The target is an RNA-binding S4 domain-containing protein from Paracoccus.

Target sequence: MVETIRLDRWLCHARVFKTRSLAADRIAAGGIRVNGVPCRKPGQELRPGDVVTAAVPGGVRSLRMRAPGARRGPPAEARLLYDDLDAPAGDGAPAAPWPDEDED

Starting minibinder sequence: QSKRFKNAFRTIVFFLDIPESEAKRIYRFFRKNLSPKDKKRMARMVDRLFESGSINEKSARKILKEFEKEAKKREKKRQQ

Modelled complex:
């Protein structure tokens, strides 16, 4: 049985945004993609394995959803709800940022 | 520093849905032709848009156009 959650609620539980209202505003503004596709529906259902990409202060974050979470808890609890695809947590995946090195 | 500039640029590209190859070309152009002051200013403008809730496709486009003009101006000056 797969638990789903609204996009706006999950972004709040995962502490991507402080409130559901802010998350909904950013979704409507075009700041969120789900599985690479722009999403403007705050009520979009997320499932474990979905990839959420969000424009936030400090840049763009890519998160793979692990679980819906029961609530917006402290940071340590929130980090259990996703895999951070931009962090060097072992298998540093290819999410090709633009390196500062190189190229002229 | 350069991370703030890179992250601000990625935000702009994200809202404008610019293809990766074109985004990389513009990024290299900005990196080469914008002064350190211009890069900091772009980052601050993006931050202010987040703070005011005005970050969207329209505002991102305005920033991109402004700094494209500045980068072009500085490129021409260097070639003379």
């Amino acid at each position: 049985m797969v638990e789903t959650i609204r996009l706006d609620r999950w972004l709040c539980h995962a502490r991507v945004f402080k409130t559901r209202s802010l998350a909904a505003d950013r979704i409507a503004a075009g700041g969120i993609r789900v599985n690479g596709v722009p999403c403007r529906k705050p009520g979009q259902e997320l499932r474990p394995g979905d990839v959420v990409t969000a424009a936030v202060p400090g840049g763009v974050r890519s998160l793979r959803m692990r679980a819906p979470g029961a609530r917006r808890g402290p940071p340590a609890e929130a980090r259990l709800l996703y895999d951070d695809l931009d962090a060097p947590a072992g298998d540093g995946a290819p999410a090709a940022p633009w390196p500062d090195e190189d190229e002229d | 520093q350069s991370k703030r500039f890179k992250n601000a640029f990625r935000t702009i590209v994200f809202f404008l849905d610019i293809p990766e190859s074109e985004a990389k070309r513009i990024y290299r152009f900005f990196r080469k032709n914008l002064s350190p002051k211009d890069k900091k200013r772009m980052a601050r403008m993006v931050d202010r848009l987040f703070e005011s809730g005005s970050i969207n496709e329209k505002s991102a486009r305005k920033i991109l156009k402004e700094f494209e003009k500045e980068a072009k101006k500085r490129e021409k000056k260097r070639q003379q």

All structures here, and all judgments of whether a replacement strengthens, weakens or preserves binding, are computed rather than measured.

## Candidate 1: I63V

I63V shortens the binder's Ile63, a helix 4 residue with no stable target contact. The predicted binding outcome, with the starting sequence as the point of comparison, is a wash. Val63 also stays off the interface, and the fold apparently tolerates the missing methyl group. The starting sequence remains the working design.

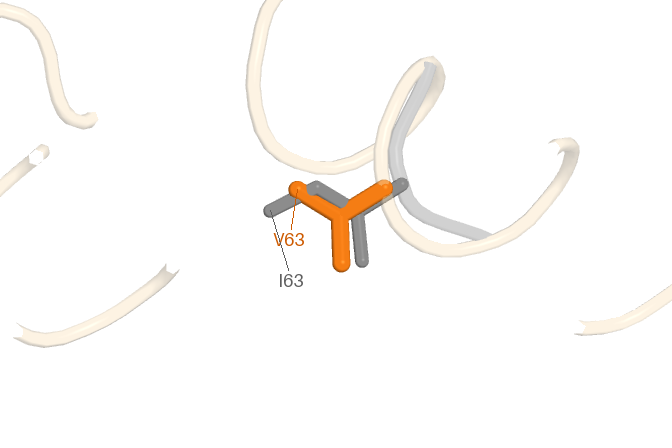
I63V, with the old side chain gray and the new one orange; target residues, blue in other close-ups, are too distant to appear. Here and below, any dashes link polar atoms that lie close in one sampled model; the text goes by what most predictions agree on, which may be fewer bonds.

## Candidate 2: N7S and K24I

Binder Asn7, in helix 1, lies against target Gly58 and Gly59 and hydrogen-bonds to the Gly58 backbone. Lys24, in helix 2, rests on target Trp98. Together, N7S and K24I are predicted to spare affinity. Ser7 keeps only the hydrogen bond, Ile24 still meets Trp98, and binder Ile55 gains contact with target Arg26. Isoleucine probably stands in for lysine's hydrocarbon stem. Neither replacement is kept.

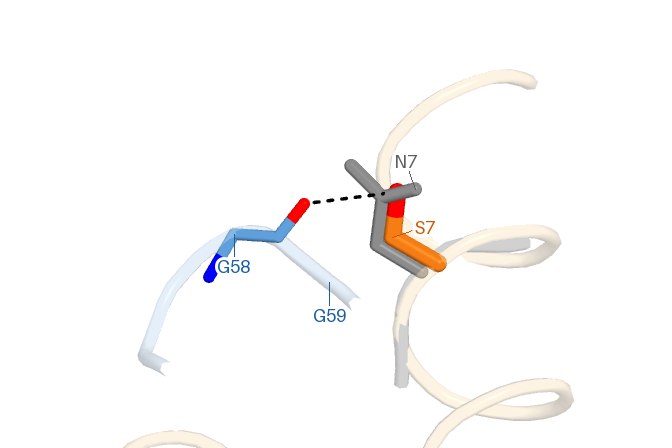
N7S beside target Gly58 and Gly59.

## Candidate 3: K6H and K32M

Lys6, in binder helix 1, leans on target Trp98, hydrogen-bonds to its backbone and forms a salt bridge with target Asp100. Lys32, in helix 2, has no lasting target contact. Next to the working design, the K6H/K32M variant is modelled to bind about equally well. His6 retains only the packing against Trp98, suggesting that lysine's polar contacts are dispensable. The working design stands.

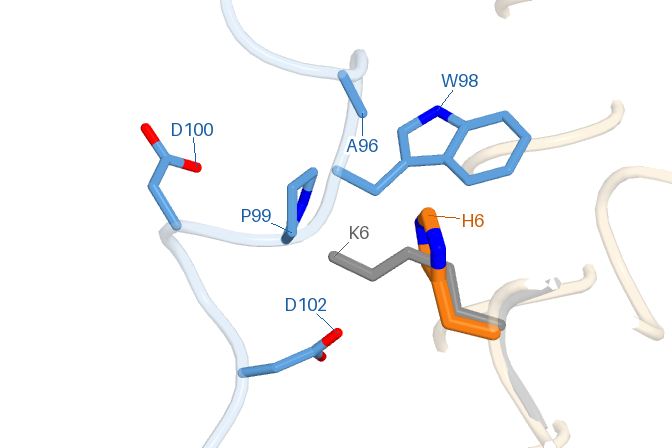
K6H near target Trp98, Pro99 and Asp100.

## Candidate 4: K32N and F50L

K32N changes the same noncontacting lysine. F50L replaces Phe50 in binder helix 3, which covers target Ala55, Val56 and Pro57 and hydrogen-bonds through its backbone to target Arg26. According to the prediction, this variant binds far worse than the working design, and it is dropped. It cannot be placed reliably on the target. Leucine may cover this nonpolar patch poorly, although K32N could contribute.

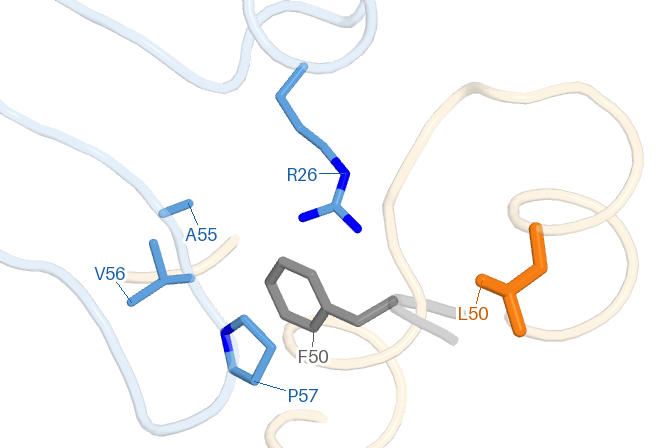
F50L overlaid on the earlier design's pose, with target Arg26, Ala55, Val56 and Pro57.

## Candidate 5: K32Q and F50Y

K32Q puts a neutral amide at binder position 32, while F50Y adds a hydroxyl to the ring lying on target Ala55, Val56 and Pro57. The computed outcome against the working design is a large loss. No dependable bound structure emerges. The hydroxyl may be costly to bury, but its effect is not separated from that of K32Q. Both are discarded.

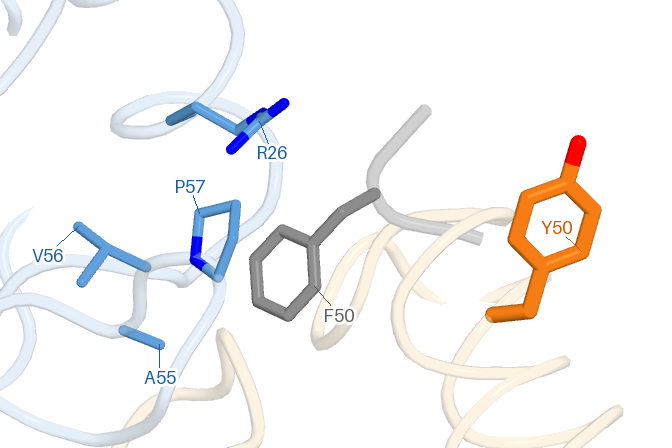
F50Y overlaid on the earlier design's pose, with target Arg26, Ala55, Val56 and Pro57.

## Candidate 6: N7G and K58E

N7G removes the binder side chain that meets target Gly58 and Gly59. K58E reverses a charge in binder helix 4, outside the interface. The pair is predicted to boost affinity. Gly7 only grazes the target glycines, and binder Glu58 makes no stable contact. Glycine may give the target loop more room, or the charge change may help; the contacts do not settle it. This becomes the working design.

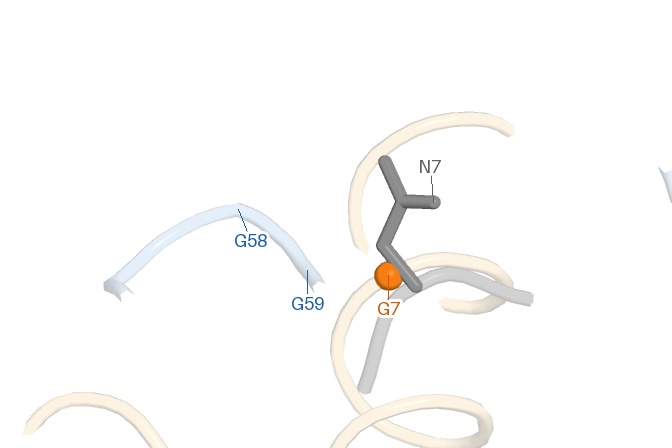
N7G beside target Gly58 and Gly59.

## Candidate 7: R28H and I55K

Binder Arg28, in helix 2, has no persistent target partner, and Ile55, in a binder loop, brushes target Arg26 and Ala29. Next to the working design, the R28H/I55K variant is expected to bind far worse. Neither new residue holds a contact. Binder Lys6 also loses its hydrogen bond to target Trp98, and binder Phe15 leaves target Gly30. Repulsion between Lys55 and Arg26 is one possible cause. The pair is dropped.

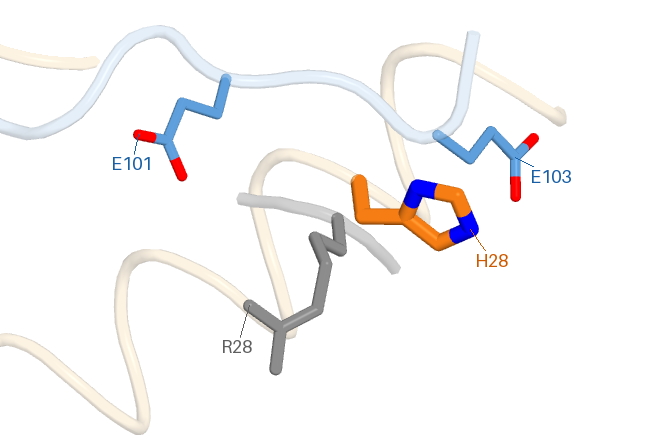
R28H with target Glu101 and Glu103.

## Candidate 8: E20K and R28K

Both replacements fall in binder helix 2, where Glu20 just reaches target Ala95 and Arg28 lacks a regular partner. According to the prediction, the variant binds much like the working design. Lys20 settles against target Pro97, and Lys28 forms a salt bridge with target Asp102. Such contacts on a probably flexible tail may only repay the cost of ordering it. Neither is carried forward.

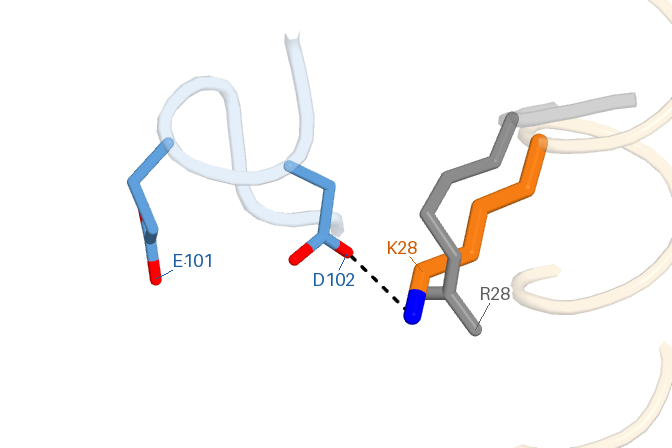
R28K with target Glu101 and Asp102.

## Candidate 9: F15L and R31H

Phe15, in binder helix 1, lies across target Gly30, Gly31 and Ala55. Arg31, in helix 2, skims target Asp100, Glu101 and Asp102. The predicted outcome for F15L with R31H, relative to the working design, is a large loss. Leu15 hardly reaches its patch, His31 has no lasting contact, and binder Lys6 lets go of target Trp98. New contacts from binder Thr11 and Ile55, to target Gly59 and Arg26 respectively, evidently do not compensate. Both replacements are discarded.

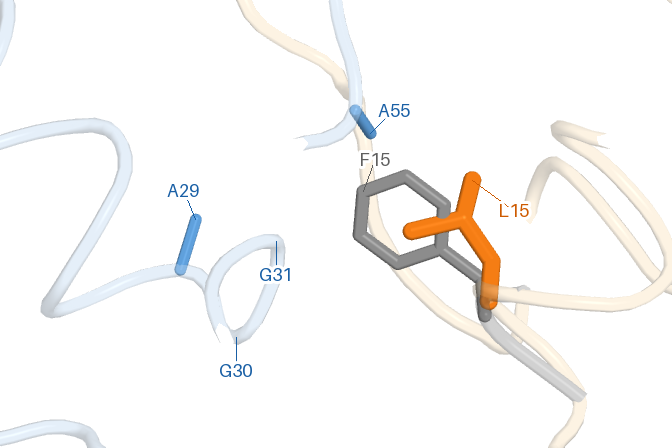
F15L facing target Ala29, Gly30, Gly31 and Ala55.

## Candidate 10: F15V

F15V alone puts a short, branched side chain in place of the binder ring over target Gly30, Gly31 and Ala55. The replacement is predicted to compromise affinity severely. Val15 loses the patch, though binder Thr11 gains a hydrogen bond to the target's Gly59 backbone. Glycines leave their backbone exposed, and a broad, flat ring probably covers it better than valine or leucine can. Phe15 stays.

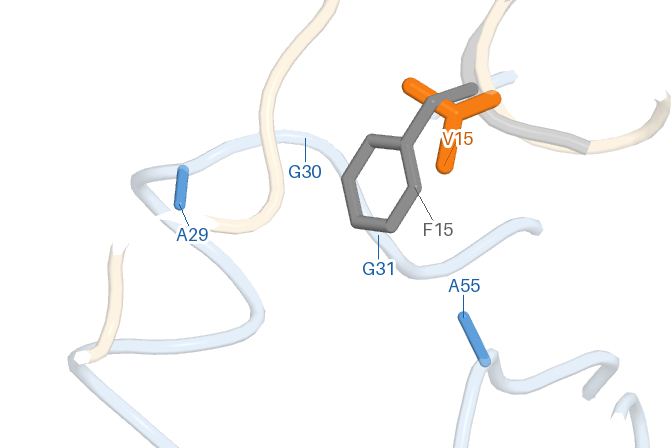
F15V facing target Ala29, Gly30, Gly31 and Ala55.

## Candidate 11: E57A

E57A removes a charge from binder helix 4, where Glu57 has no stable target contact. Next to the working design, the variant is computed to bind about equally well. Ala57 makes a glancing contact with target Ala29, presumably too light to matter. The working design is unchanged.

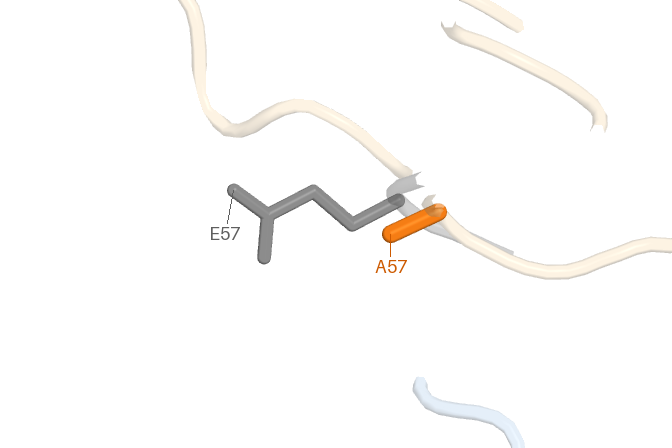
E57A, with no target residue near enough to be drawn.

## Candidate 12: Q1S and K6L

Gln1, at the binder's N-terminus, does not engage the target. In the working design, Lys6 rests on target Trp98 and hydrogen-bonds to its backbone. According to the prediction, the Q1S/K6L variant binds better. Leu6 keeps the packing without the hydrogen bond, Ser1 stays free, and binder Arg10 loses contact with target Val60. A nonpolar neighbour plausibly suits the tryptophan ring, though Q1S may contribute. Both enter the working design.

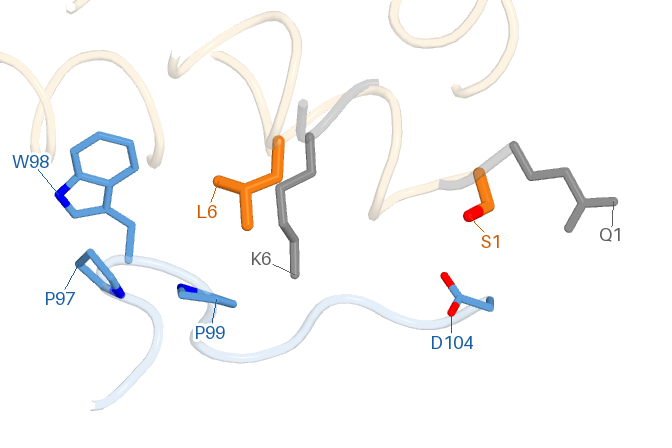
K6L and Q1S, with target Pro97, Trp98, Pro99 and Asp104.

## Candidate 13: K65E

K65E reverses the charge of Lys65, a binder helix 4 residue without a persistent target contact. The modelled outcome, with the working design as the reference, is a large loss. The variant has no trustworthy bound pose, and the contacts do not explain why. Altered charge might disturb the binder's fold or repel the target's acidic tail. Lys65 is retained.

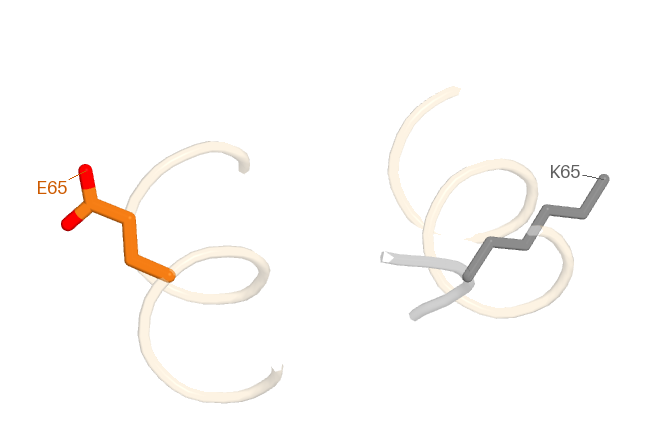
K65E overlaid on the earlier design's pose, with no target residue near enough to be drawn.

## Candidate 14: F15Y and F50Y

Each replacement adds a hydroxyl to a binder ring: Phe15 over target Gly30, Gly31 and Ala55, and Phe50 over target Ala55, Val56 and Pro57. The pair is predicted to compromise affinity sharply. Both tyrosines keep the old contacts, and Tyr50 adds packing against target Arg26 and a hydrogen bond to the Val56 backbone. The contacts therefore do not explain the loss. A penalty for stripping water from hydroxyls would fit both this result and candidate 5. Neither tyrosine is kept.

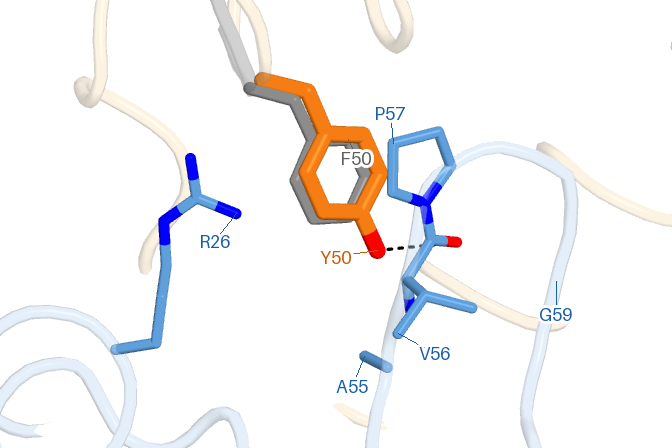
F50Y among target Arg26, Ala55, Val56, Pro57 and Gly59.

## Candidate 15: F9V and F14E

In binder helix 1, Phe9 touches target Trp98, while Phe14 sits among target Gly31, Ile32, Arg33, Thr53, Ala55 and Val60, its backbone hydrogen-bonded to Arg33. Next to the working design, the F9V/F14E variant is predicted to bind far worse. Its position on the target is uncertain. Burying a carboxylate in a largely nonpolar site is a likely cause, and shrinking Phe9 may add to it. Both are rejected.

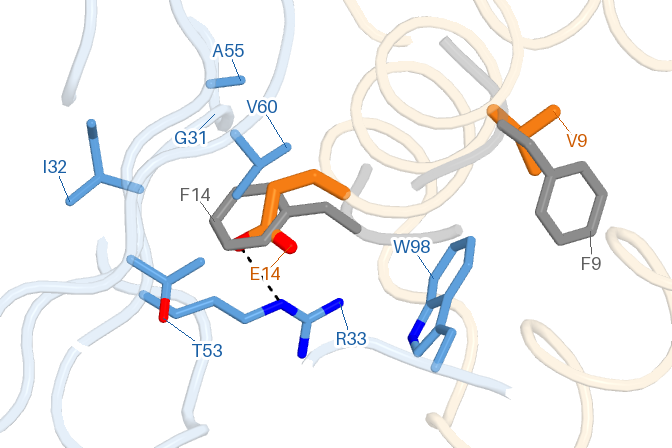
F14E and F9V, with target Gly31, Ile32, Arg33, Thr53, Ala55, Val60 and Trp98.

## Candidate 16: V13L and I55V

V13L enlarges Val13, which meets target Trp98 from binder helix 1. I55V trims the binder loop residue now resting on target Arg26. According to the prediction, the variant binds worse than the working design. Leu13 loses Trp98 while Val55 keeps Arg26; binder Arg10 and Phe50 gain packing against target Val60 and Arg26 respectively. Leucine may fit poorly beside the tryptophan, but neither replacement is tested alone. Both are dropped.

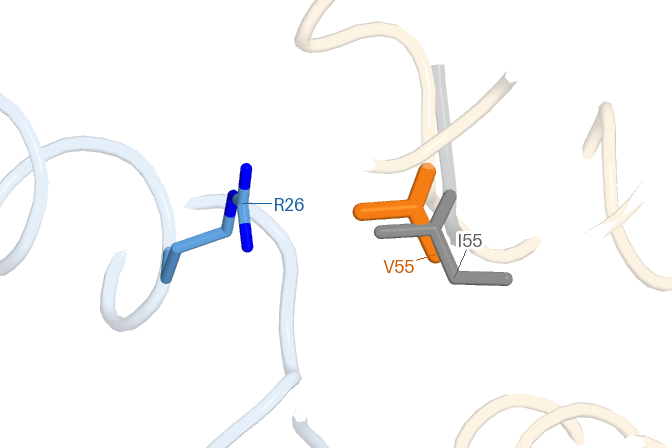
I55V beside target Arg26.

## Candidate 17: T11V

Thr11, in binder helix 1, lightly touches target Ala55, Val56, Gly59 and Val60. T11V exchanges its hydroxyl for a methyl group. The predicted outcome against the working design is a gain. Val11 sits against Gly59, and a nonpolar side chain of nearly the same shape probably suits these surroundings better. It joins the working design.

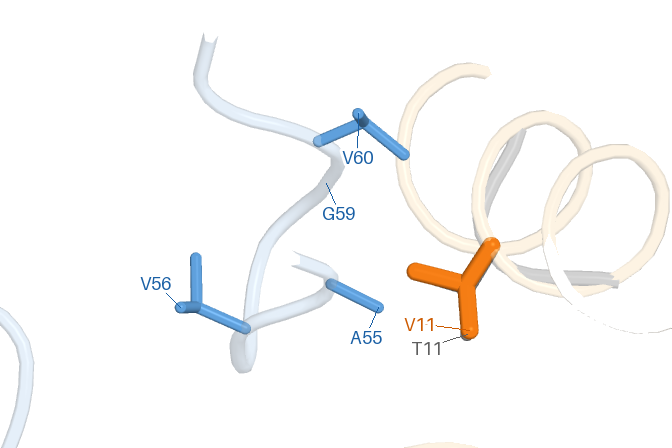
T11V among target Ala55, Val56, Gly59 and Val60.

## Candidate 18: F14L and Y27L

Leucine replaces both binder Phe14, in its site between target Gly31 and Val60, and Tyr27, which meets target Trp98 from helix 2. The pair is computed to compromise affinity greatly. Leu14 keeps most neighbours but loses target Ile32 and the hydrogen bond to target Arg33. Binder Leu27, Glu20 and Lys24 all disengage from Trp98, and binder Arg31 no longer lies against target Asp100. Extra packing by binder Arg10, Val11 and Phe15 does not appear to offset this. Either missing ring could be responsible, and both are restored.

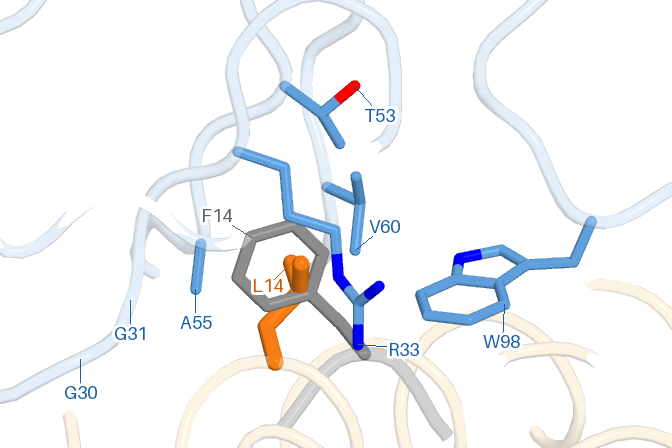
F14L among target Gly31, Arg33, Thr53, Ala55 and Val60.

## Candidate 19: L6V

L6V shortens the binder leucine resting on target Trp98. Next to the working design, the variant is expected to bind about equally well. Val6 only brushes Trp98, and binder Glu20 loses its hydrogen bond to that residue, suggesting that neither contact is critical. Leu6 stays.

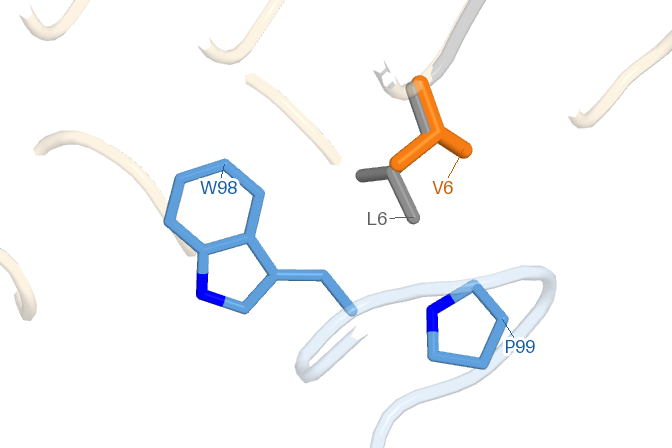
L6V beside target Trp98 and Pro99.

## The final design

The best design is candidate 17, carrying Q1S, K6L, N7G, T11V and K58E. It is predicted to bind far better than the starting design, and its interface is modelled with confidence.

Final sequence: SSKRFLGAFRVIVFFLDIPESEAKRIYRFFRKNLSPKDKKRMARMVDRLFESGSINEESARKILKEFEKEAKKREKKRQQ

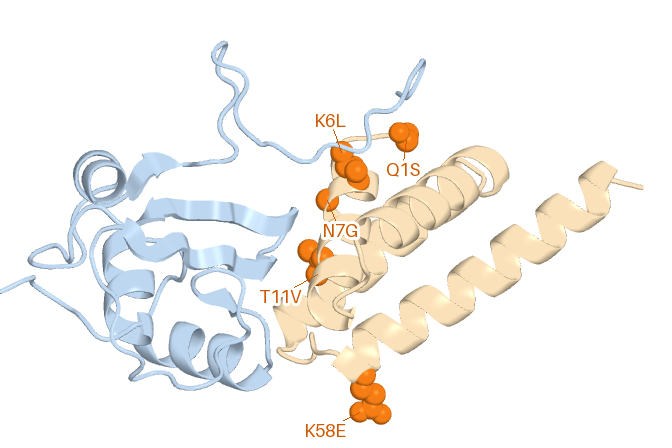
The final complex, with the target pale blue, the binder pale orange and side chains that differ from the start as orange spheres.

## What this target wants

The predictions favor phenylalanines at binder positions 14, 15 and 50, surrounding target Ala55. Phe14 reaches the strands bearing target Ile32, Arg33, Thr53 and Val60, Phe15 covers target Gly30 and Gly31, and Phe50 covers target Val56 and Pro57. Every candidate that changes these rings fares far worse, though only position 15 is tested alone. Beside the target's Gly58 and Gly59 loop, the predictions favor nonpolar valine at binder position 11 and, less certainly, glycine at 7.

Target Trp98 is the other anchor, surrounded by binder Leu6, Phe9, Arg10, Val13, Ala23, Lys24 and Tyr27, with a hydrogen bond from Glu20. Nonpolar packing appears favored here. Position 6 tolerates several side chains, while paired replacements suggest keeping valine at 13 and rings at 9 and 27. Binder Asp17 and Arg31 add salt bridges to target Arg33 and Asp100 respectively.

The predictions argue against shrinking the central rings or giving those positions hydroxyls or charge. They also disfavor glutamate at binder position 65, despite its lack of direct contact in the working design, and possibly lysine at 55. An added hydrogen bond or salt bridge does not by itself ensure better predicted binding.